# Fitting a nanobody to a TdeIII endonuclease

The nanobody covered a patch of strands and adjoining loops on a bacterial TdeIII family type II restriction endonuclease. This surface mixed charged side chains, aromatic rings and exposed backbone. Every structure and binding outcome described here was computed, and none was measured.

Target sequence: MNAEYRGLIANEFRNCVQGTIDRITRNEQTYRPFHTALLSEDVIFWSAFERSFSTSFGQRVIEELARLVALANGADDAAKQRETYIKIDEAVNNAIHNHIQELRDNVCQERDWDTTVQKISAIPNTGKTRTIRVISDLWWHKNGQDNFISLKTVKPNIDQTAVAKEDCLHLAFGVKNCNVYFGLPYNPFGEKRELYNFHPPMGIFDFRHDPVVLIGRDMWDTIGGVGCYDELLEIASQVGKETRESIRGLR

Starting nanobody (VHH): QLQLVESGGGLVQPGGSLRLSCEASGFEYPVDLMYWYRQAPGKQRELVAFIGLYGGIKYADSVKGRFTISRDNAKNTVYLQMNSLRPEDTAIYYCVTKETGTGNGEEYWGKGTPVTVSS

Predicted starting complex, target first:
């Protein structure tokens, strides 16, 4: 990506780390008498620092980074928290809802994306439609296609995952010629997809085979083009040369 | 019901300026993706400029620095300010949108507004 986008991304990383430093130095602490009694002050401090960083990074920063890399990769337009209004046949909407509830209730073992889409596509339309608002964490338009992604933390709970899959199905049936994705910014179990082993979301999507499930490199390179993930890590490493001294000085 | 109406075309001398307008009517929400295309006689239709609802803007290389696209979402209207016009800008200019979220992805085309750049 060009120097302007690299600069914007570096600033997002830098501001995330500085914001964490600012929050931890403002003495926003919870009273934790058992932790204080059993653990060292350093363990408590750095654990609080890491939690504060991870909250900000996993929520605000990931979405903005994804928007920036989409634009850097030639997206015509991109938006966070994008509202899309779809008109969907009532029978299709009911089938989507029922499928998601069956997955949540562990009644249905068939979670495969392509199989689910084929089954719902075969449902005869009633001709009666309703309008549904879908909010996407990121949308971008490129090469005549709308792209929608749900951006989650790397260990999403079953409710978050179920909502994301319902949104993906609504968009897939409500928006012509689009791509829908469920994205995790990294794999906490290692770089290989098959290593992912946090079970709650795996009951909703087929994490091994679903084309809509993007983890780590697959997510970033889909949004920002081949090599985007490695470039983000390179930029983060360069920013880290600046920020590690500031962090070390806190203790 | 769903319409795009272009206006502002005409005859202008080289070096002159025109401002094209495209008003979208019958749409429930502000139109998402708005394009200006042009077609000269005997030539293929080409993209001139694009503007998205969320601030994305792109220009064809042949018009960069001379043309400016903008939008007024309250009026559901898109503008193309054309400066330093050249004879090769002579064409019929079309406003186009693709509707996202209605389930069919239809393209809507205006009837076109002619622009002639001639001495």
């Amino acid at each position: 990506m060009n120097a302007e986008y690299r600069g914007l991304i570096a600033n997002e990383f830098r501001n995330c780390v500085q914001g964490t430093i600012d929050r931890i130095t403002r003495n926003e602490q919870t009273y934790r008498p058992f932790h204080t009694a059993l653990l060292s002050e350093d363990v408590i401090f750095w654990s609080a620092f890491e939690r504060s960083f991870s909250t900000s990074f996993g929520q605000r920063v990931i979405e903005e980074l994804a928007r920036l890399v989409a634009l850097a990769n030639g997206a015509d337009d991109a938006a966070k928290q994008r509202e899309t209004y779809i008109k969907i046949d009532e029978a299709v909407n009911n089938a989507i809802h029922n499928h998601i509830q069956e997955l949540r209730d562990n009644v249905c073992q068939e979670r495969d994306w392509d199989t689910t889409v084929q089954k719902i596509s075969a449902i005869p339309n009633t001709g009666k439609t309703r309008t549904i608002r879908v909010i996407s964490d990121l949308w971008w338009h490129k090469n005549g296609q709308d792209n929608f992604i749900s951006l989650k933390t790397v260990k999403p709970n079953i409710d978050q995952t179920a909502v994301a899959k319902e949104d993906c199905l609504h968009l897939a049936f409500g928006v012509k010629n689009c791509n829908v994705y469920f994205g995790l910014p990294y794999n906490p179990f290692g770089e290989k997809r098959e290593l992912y082993n946090f079970h709650p979301p795996m009951g909703i999507f087929d994490f091994r085979h679903d084309p809509v499930v993007l983890i780590g490199r697959d997510m970033w390179d889909t949004i920002g083009g081949v090599g985007c993930y490695d470039e983000l890590l390179e930029i983060a490493s360069q920013v880290g040369k600046e920020t590690r001294e500031s962090i070390r000085g806190l203790r | 019901q769903l319409q795009l109406v272009e206006s502002g075309g005409g005859l202008v001398q080289p070096g002159g300026s025109l401002r094209l307008s495209c008003e979208a009517s019958g749409f429930e929400y502000p139109v998402d993706l708005m394009y200006w295309y042009r077609q000269a006689p005997g030539k293929q239709r080409e993209l001139v400029a694009f503007i998205g609802l969320y601030g994305g803007i792109k220009y064809a290389d042949s018009v960069k620095g001379r043309f400016t696209i903008s939008r007024d979402n309250a009026k559901n209207t898109v503008y193309l300010q054309m400066n330093s016009l050249r004879p090769e800008d002579t064409a019929i200019y079309y406003c186009v949108t693709k509707e996202t979220g209605t389930g069919n992805g239809e393209e809507y085309w205006g009837k076109g507004t002619p622009v002639t750049v001639s001495s």

All three binding loops reached the target. In CDR1, binder Y29 rested on target Y85, binder D32 formed a salt bridge with target R82, and binder L33 lay against target W139 and H141. CDR2 gathered around target D76 and D77, while CDR3 hydrogen-bonded to target D146 and the backbone of I86 and G174. Each variant was made from, and compared with, the working design, meaning the best one so far. All mutations were in the binder.

## CDR1 and CDR3 along target R82 and Y85

D32P+N104D was predicted to bind more weakly than the starting design, which was retained. Binder D32 had paired with target R82, and binder N104 had only grazed target K176. The variant could not be placed reliably. Proline removes the charge and restricts the backbone, a plausible cost, but the two mutations were not separated.

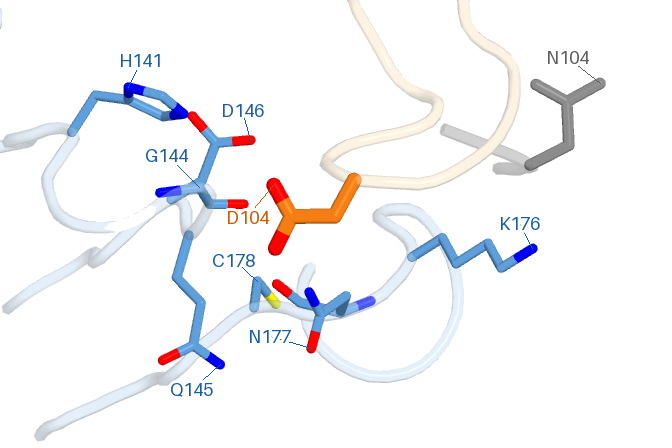
N104D overlaid on the earlier pose near target D146 and K176, with the old side chain gray, the new one orange and target residues blue. Here and below, any dashes link polar atoms that lie close in one sampled model; the text counts only contacts that most of the models share.

Y29F was predicted to be harmless but brought no gain, so it was not adopted. Phenylalanine lay against target Y85 as tyrosine had, suggesting that the binder's hydroxyl group contributed little.

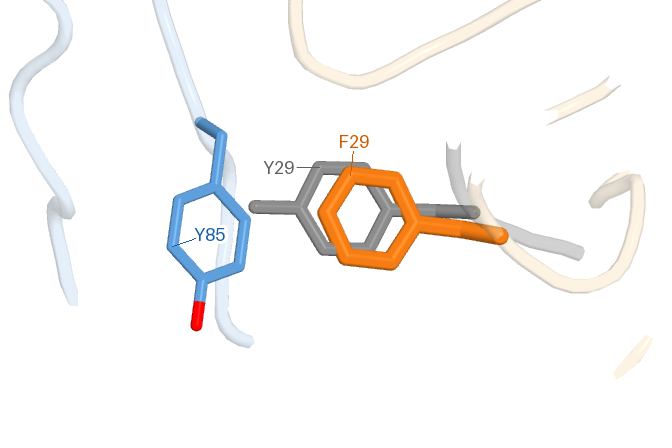
Y29F beside target Y85.

With Y29W, predicted binding was again about the same, and the starting design stayed. The larger ring made no consistent contact with the target, and binder T100 lost its hydrogen bond to target D146. Apparently neither that bond nor the packing against target Y85 was essential.

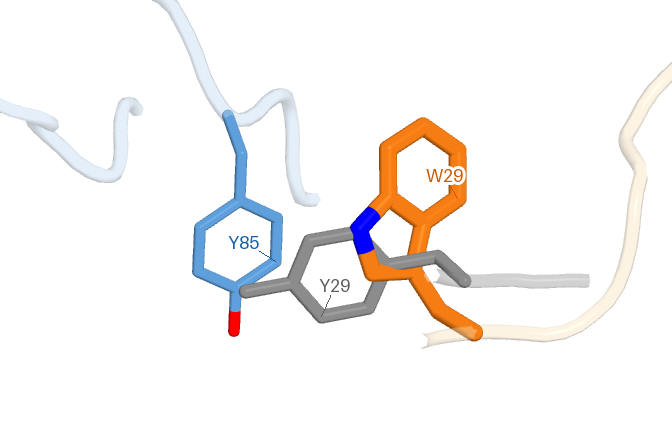
Y29W with target Y85.

Y29F+G101W was predicted to bind far more tightly and became the working design. Binder F29 stayed on target Y85. Where binder G101 had made a backbone hydrogen bond with target I86, the tryptophan bonded to the backbone of target Y85 and leaned against target R82. Binder T100 left target D146 and hydrogen-bonded to that same arginine, binder K98 met target H141, and binder D32 came near the like charge of target D77.

Because Y29F alone had changed little, G101W probably drove the gain. A broad indole ring is a good partner for arginine's long chain and flat, positive tip.

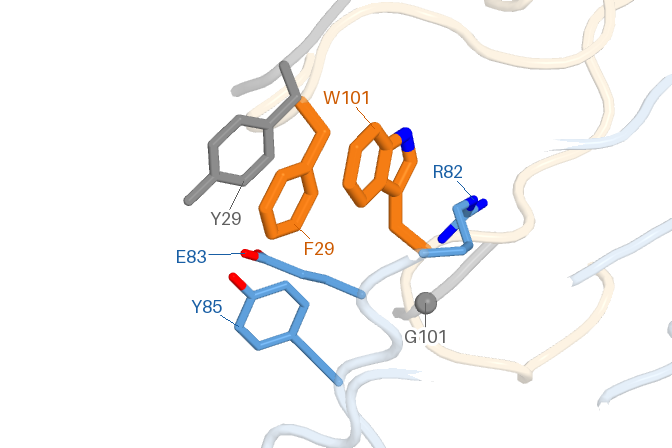
Y29F+G101W near target R82, E83 and Y85, with the old binder overlaid on the new pose.

## The loops around target D77, W139 and H141

Y54L+W101V was predicted to be very harmful and was dropped. Binder Y54 had nestled among target D77, A79, R82 and W139, and binder W101 had also touched that arginine. No dependable pose emerged for the variant. Smaller aliphatic side chains probably could not cover the same surface, though each mutation's share was unknown.

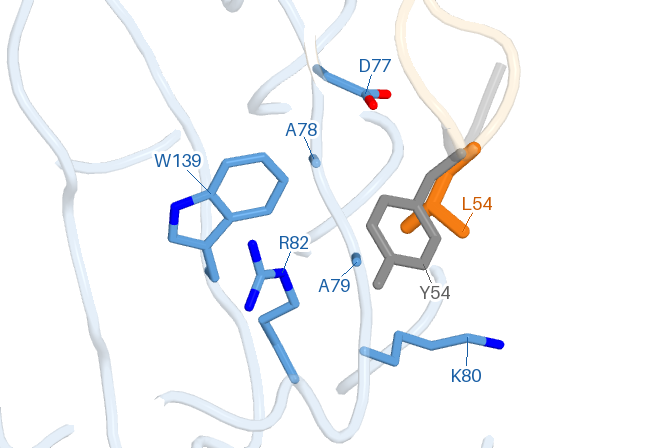
Y54L overlaid on the earlier pose among target D77, A79, R82 and W139.

Y35V+L53Y was predicted to bind more weakly, leaving the working design unchanged. Binder Y35 had brushed target D76 and H141, whereas valine made no lasting contact. Binder position 53 kept its backbone hydrogen bond to target D77. Elsewhere, binder K98 left target H141, and binder T100 shifted its packing from target W139 to D146. Shrinking position 35 may have removed support from this region, but that mutation was not tested alone.

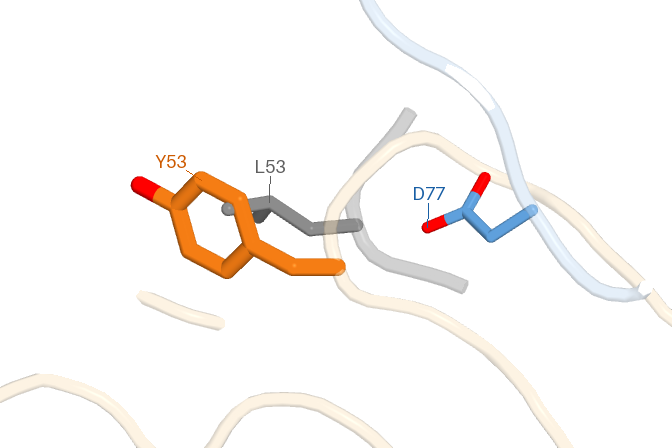
L53Y beside target D77.

The pair G55F+T100Y was predicted to bind much more weakly and was discarded. Binder G55 had sat just within reach of target D77, while binder T100 had hydrogen-bonded to target R82 and touched target W139. The variant's placement was uncertain. Either new ring could have crowded a spot suited to a small residue.

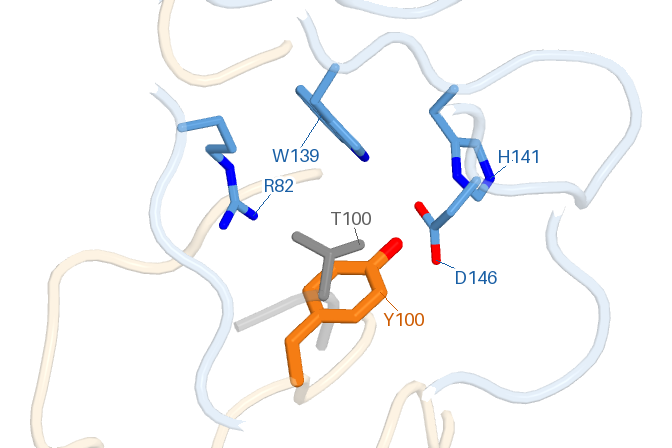
T100Y overlaid on the earlier pose near target R82, W139, H141 and D146.

On its own, G56Y was predicted to be very harmful. Binder G56 had hydrogen-bonded through its backbone to target D77, and with tyrosine there was no convincing bound arrangement. Glycine permits close approaches and backbone angles that other residues resist, which this part of CDR2 may have needed. It stayed in the working design.

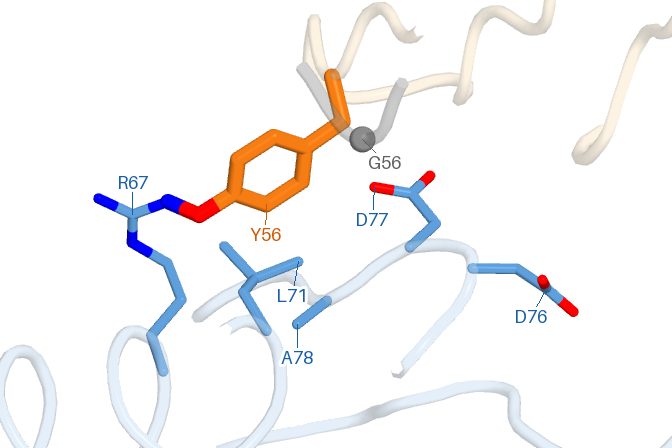
G56Y near target R67, L71, D76 and D77.

V31P+K98E was rejected, as it was predicted to bind far more weakly. Binder V31 had made no regular target contact, while binder K98 had lain against target H141. Without a trustworthy pose, the cause remained open. Proline may have distorted CDR1, or glutamate may have been unwelcome near a surface that already carried several aspartates.

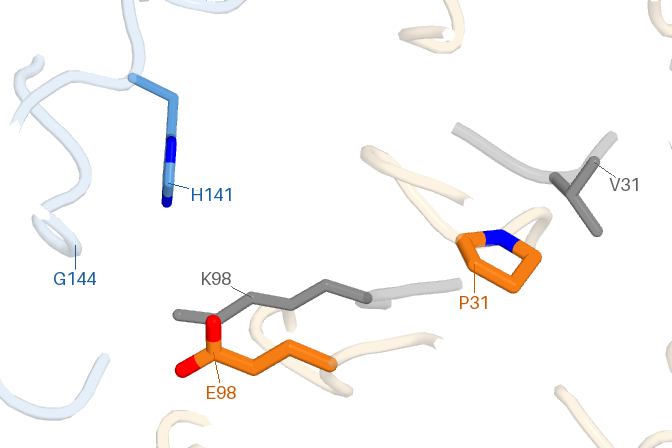
V31P+K98E with target H141 and G144.

## Polar contacts at target K176 and R82

G103Q was predicted to be strongly harmful and was not kept. In the working design, binder G103 shared a backbone hydrogen bond with target K176, having started out paired with target G174. The variant had no well-defined pose. Glutamine can make the same backbone bond in principle, so the likelier difficulty was space or loop shape.

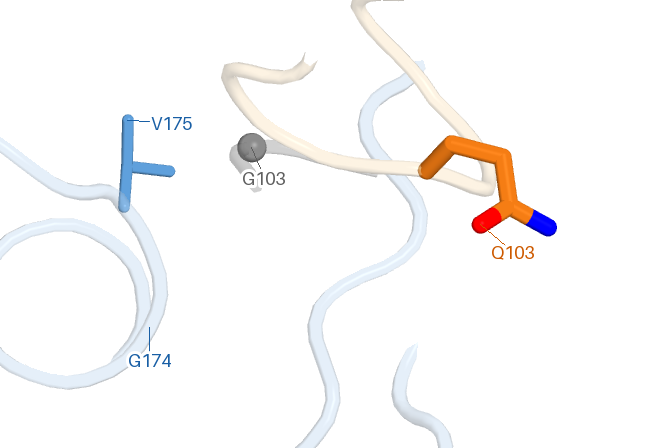
G103Q overlaid on the earlier pose beside target G174 and V175.

The T100R variant was predicted to bind much more weakly, so threonine remained. Its hydrogen bond to target R82 and packing against target W139 gave way to an uncertain pose. Arginine would bring a long, positive side chain toward another arginine. Together with the earlier variant containing T100Y, this suggested that the site suited a compact polar residue.

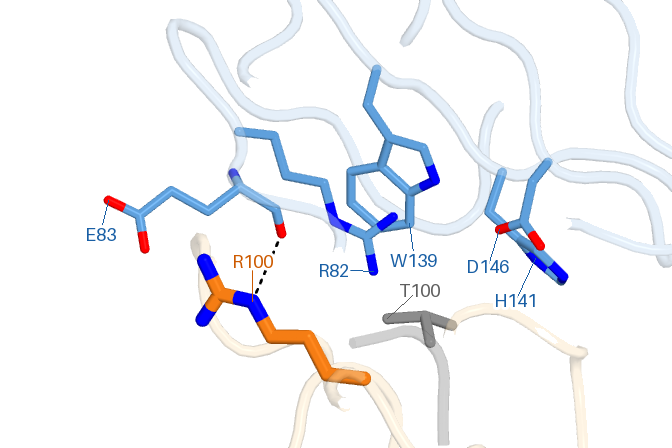
T100R among target R82, W139, H141 and D146.

D32Y was also predicted to be very harmful and was set aside. Binder D32 had been close to target D77, a possible repulsion, but had also formed the salt bridge with target R82. Tyrosine removed the charge behind both, and the complex could not be modelled reliably. The salt bridge probably outweighed the repulsion, consistent with the variant containing D32P, although the ring's bulk may also have mattered.

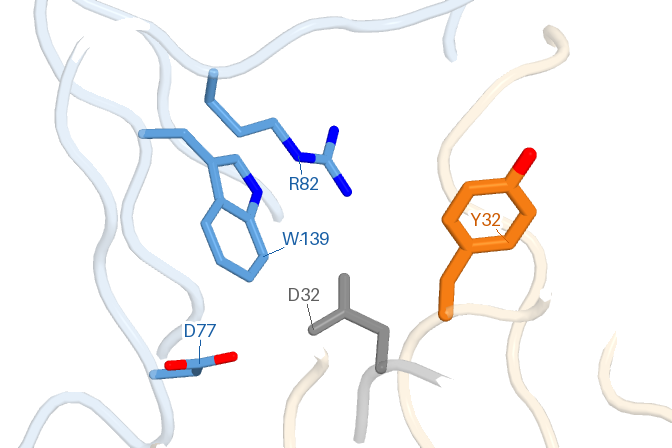
D32Y near target D77, R82 and W139.

With G103K, the nanobody was predicted to bind far more weakly, and glycine was retained. The backbone pairing with target K176 could not be confirmed because the pose was unreliable. Neutral glutamine and positive lysine had fared alike, pointing to the loss of glycine's small size or flexibility more than to charge.

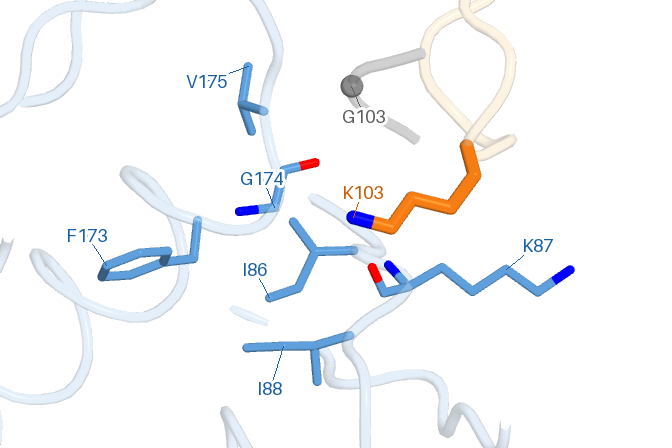
G103K overlaid on the earlier pose near target I86, G174 and V175.

## CDR2 and CDR1 beside target D77 and H141

G55H was predicted to bind more weakly and was not carried forward. Glycine had scarcely reached target D77, whereas histidine made a backbone hydrogen bond to it and also hydrogen-bonded to target R67. These added contacts did not explain the outcome. In general, a new hydrogen bond need not repay the cost of displacing water or straining a loop.

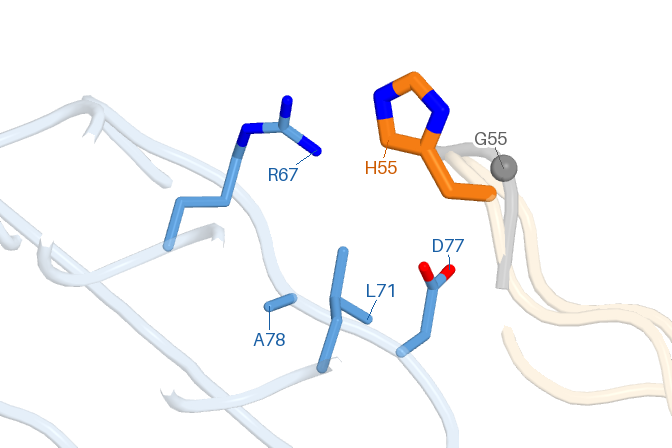
G55H with target R67, L71 and D77.

L53Y+N104R was predicted to be helpful, and both mutations joined the working design. Direct contacts hardly changed: binder Y53 kept the backbone bond to target D77, and binder R104 only skimmed target K176, as asparagine had. Elsewhere, binder D32 was no longer close to target D77, binder T100 regained packing against target D146, and binder K98 lost its packing against target H141.

Relief of the repulsion between aspartates may have helped. L53Y had also appeared in a variant with weaker predicted binding, however, and neither mutation could be credited alone.

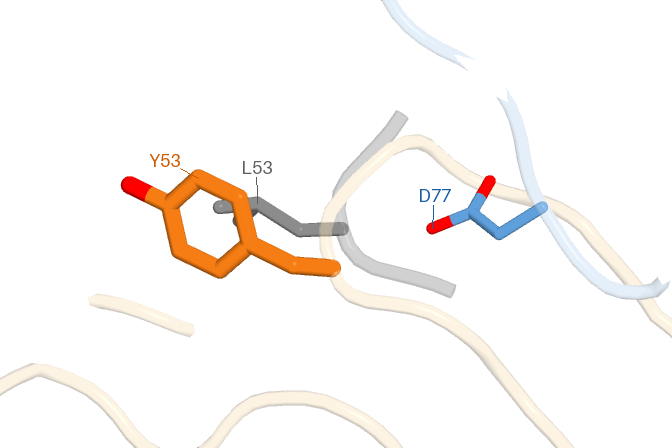
L53Y next to target D77.

Adding Y35W gave a variant predicted to bind more tightly, which became the working design. Tyrosine had made only glancing contact with target H141, but tryptophan packed against it. Binder K98 gained a hydrogen bond to the same histidine, while binder K58 lost its packing against target D76 but kept their salt bridge. The larger ring probably closed a gap, a reading that also fitted the variant containing the smaller valine.

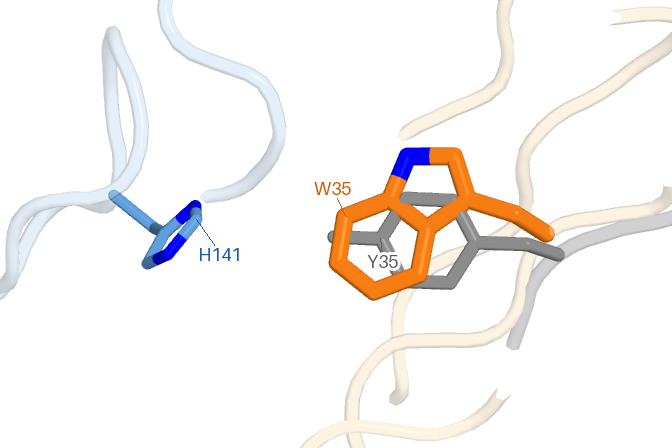
Y35W beside target H141.

F29M+Y54P was predicted to be very harmful and was not adopted. Binder F29 had touched target Y85, while binder Y54 had combined broad packing with a backbone hydrogen bond to target D77. No credible pose was found. Proline lacks both an aromatic ring and a backbone NH, making it the likelier culprit, but methionine's effect was not isolated.

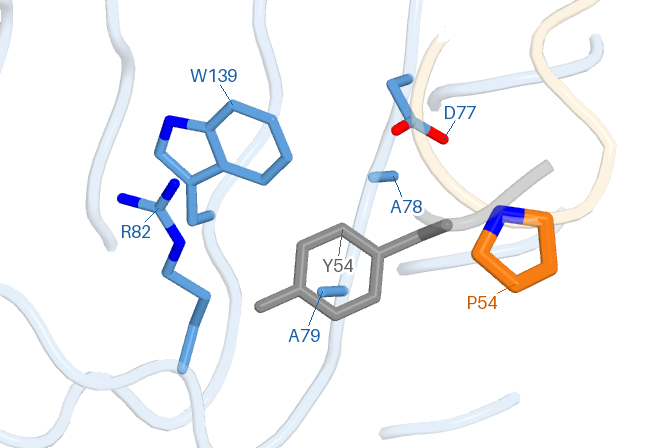
Y54P overlaid on the earlier pose among target D77, A79, R82 and W139.

## The whole interface

The best design was Y29F+Y35W+L53Y+G101W+N104R. It was predicted to bind far more tightly than the starting nanobody, and its interface was modelled with confidence.

Final sequence: QLQLVESGGGLVQPGGSLRLSCEASGFEFPVDLMWWYRQAPGKQRELVAFIGYYGGIKYADSVKGRFTISRDNAKNTVYLQMNSLRPEDTAIYYCVTKETWTGRGEEYWGKGTPVTVSS

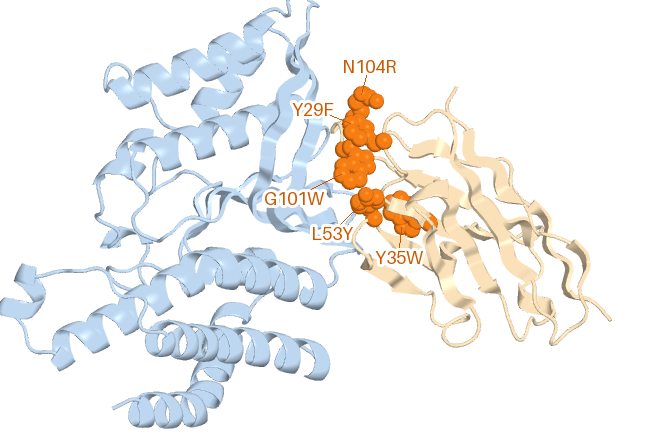
The final complex, with the target pale blue, the binder pale orange and the side chains that differ from the start as orange spheres.

The predictions favored a binder that surrounded target R82 with complementary chemistry: an acid at binder position 32, a small hydrogen-bonding residue at 100, and aromatic rings at 54 and 101. At target H141, they favored tryptophan at binder position 35 alongside lysine at 98. Binder K58 paired with target D76, though it was never varied, and the CDR2 backbone held target D77. Binder position 29 accepted each aromatic residue tried, while binder Y53 and R104 were supported only as a pair.

The changes to avoid, by these predictions, were replacing binder glycines 55, 56 and 103, removing the acid at 32, and enlarging position 100. Paired mutations also cautioned against prolines in CDR1 or CDR2, an acid at 98, and smaller side chains at 35, 54 or 101. Overall, the models favored large rings where the target offered a side chain to lean on, and glycine where the binder's own backbone ran close to the surface.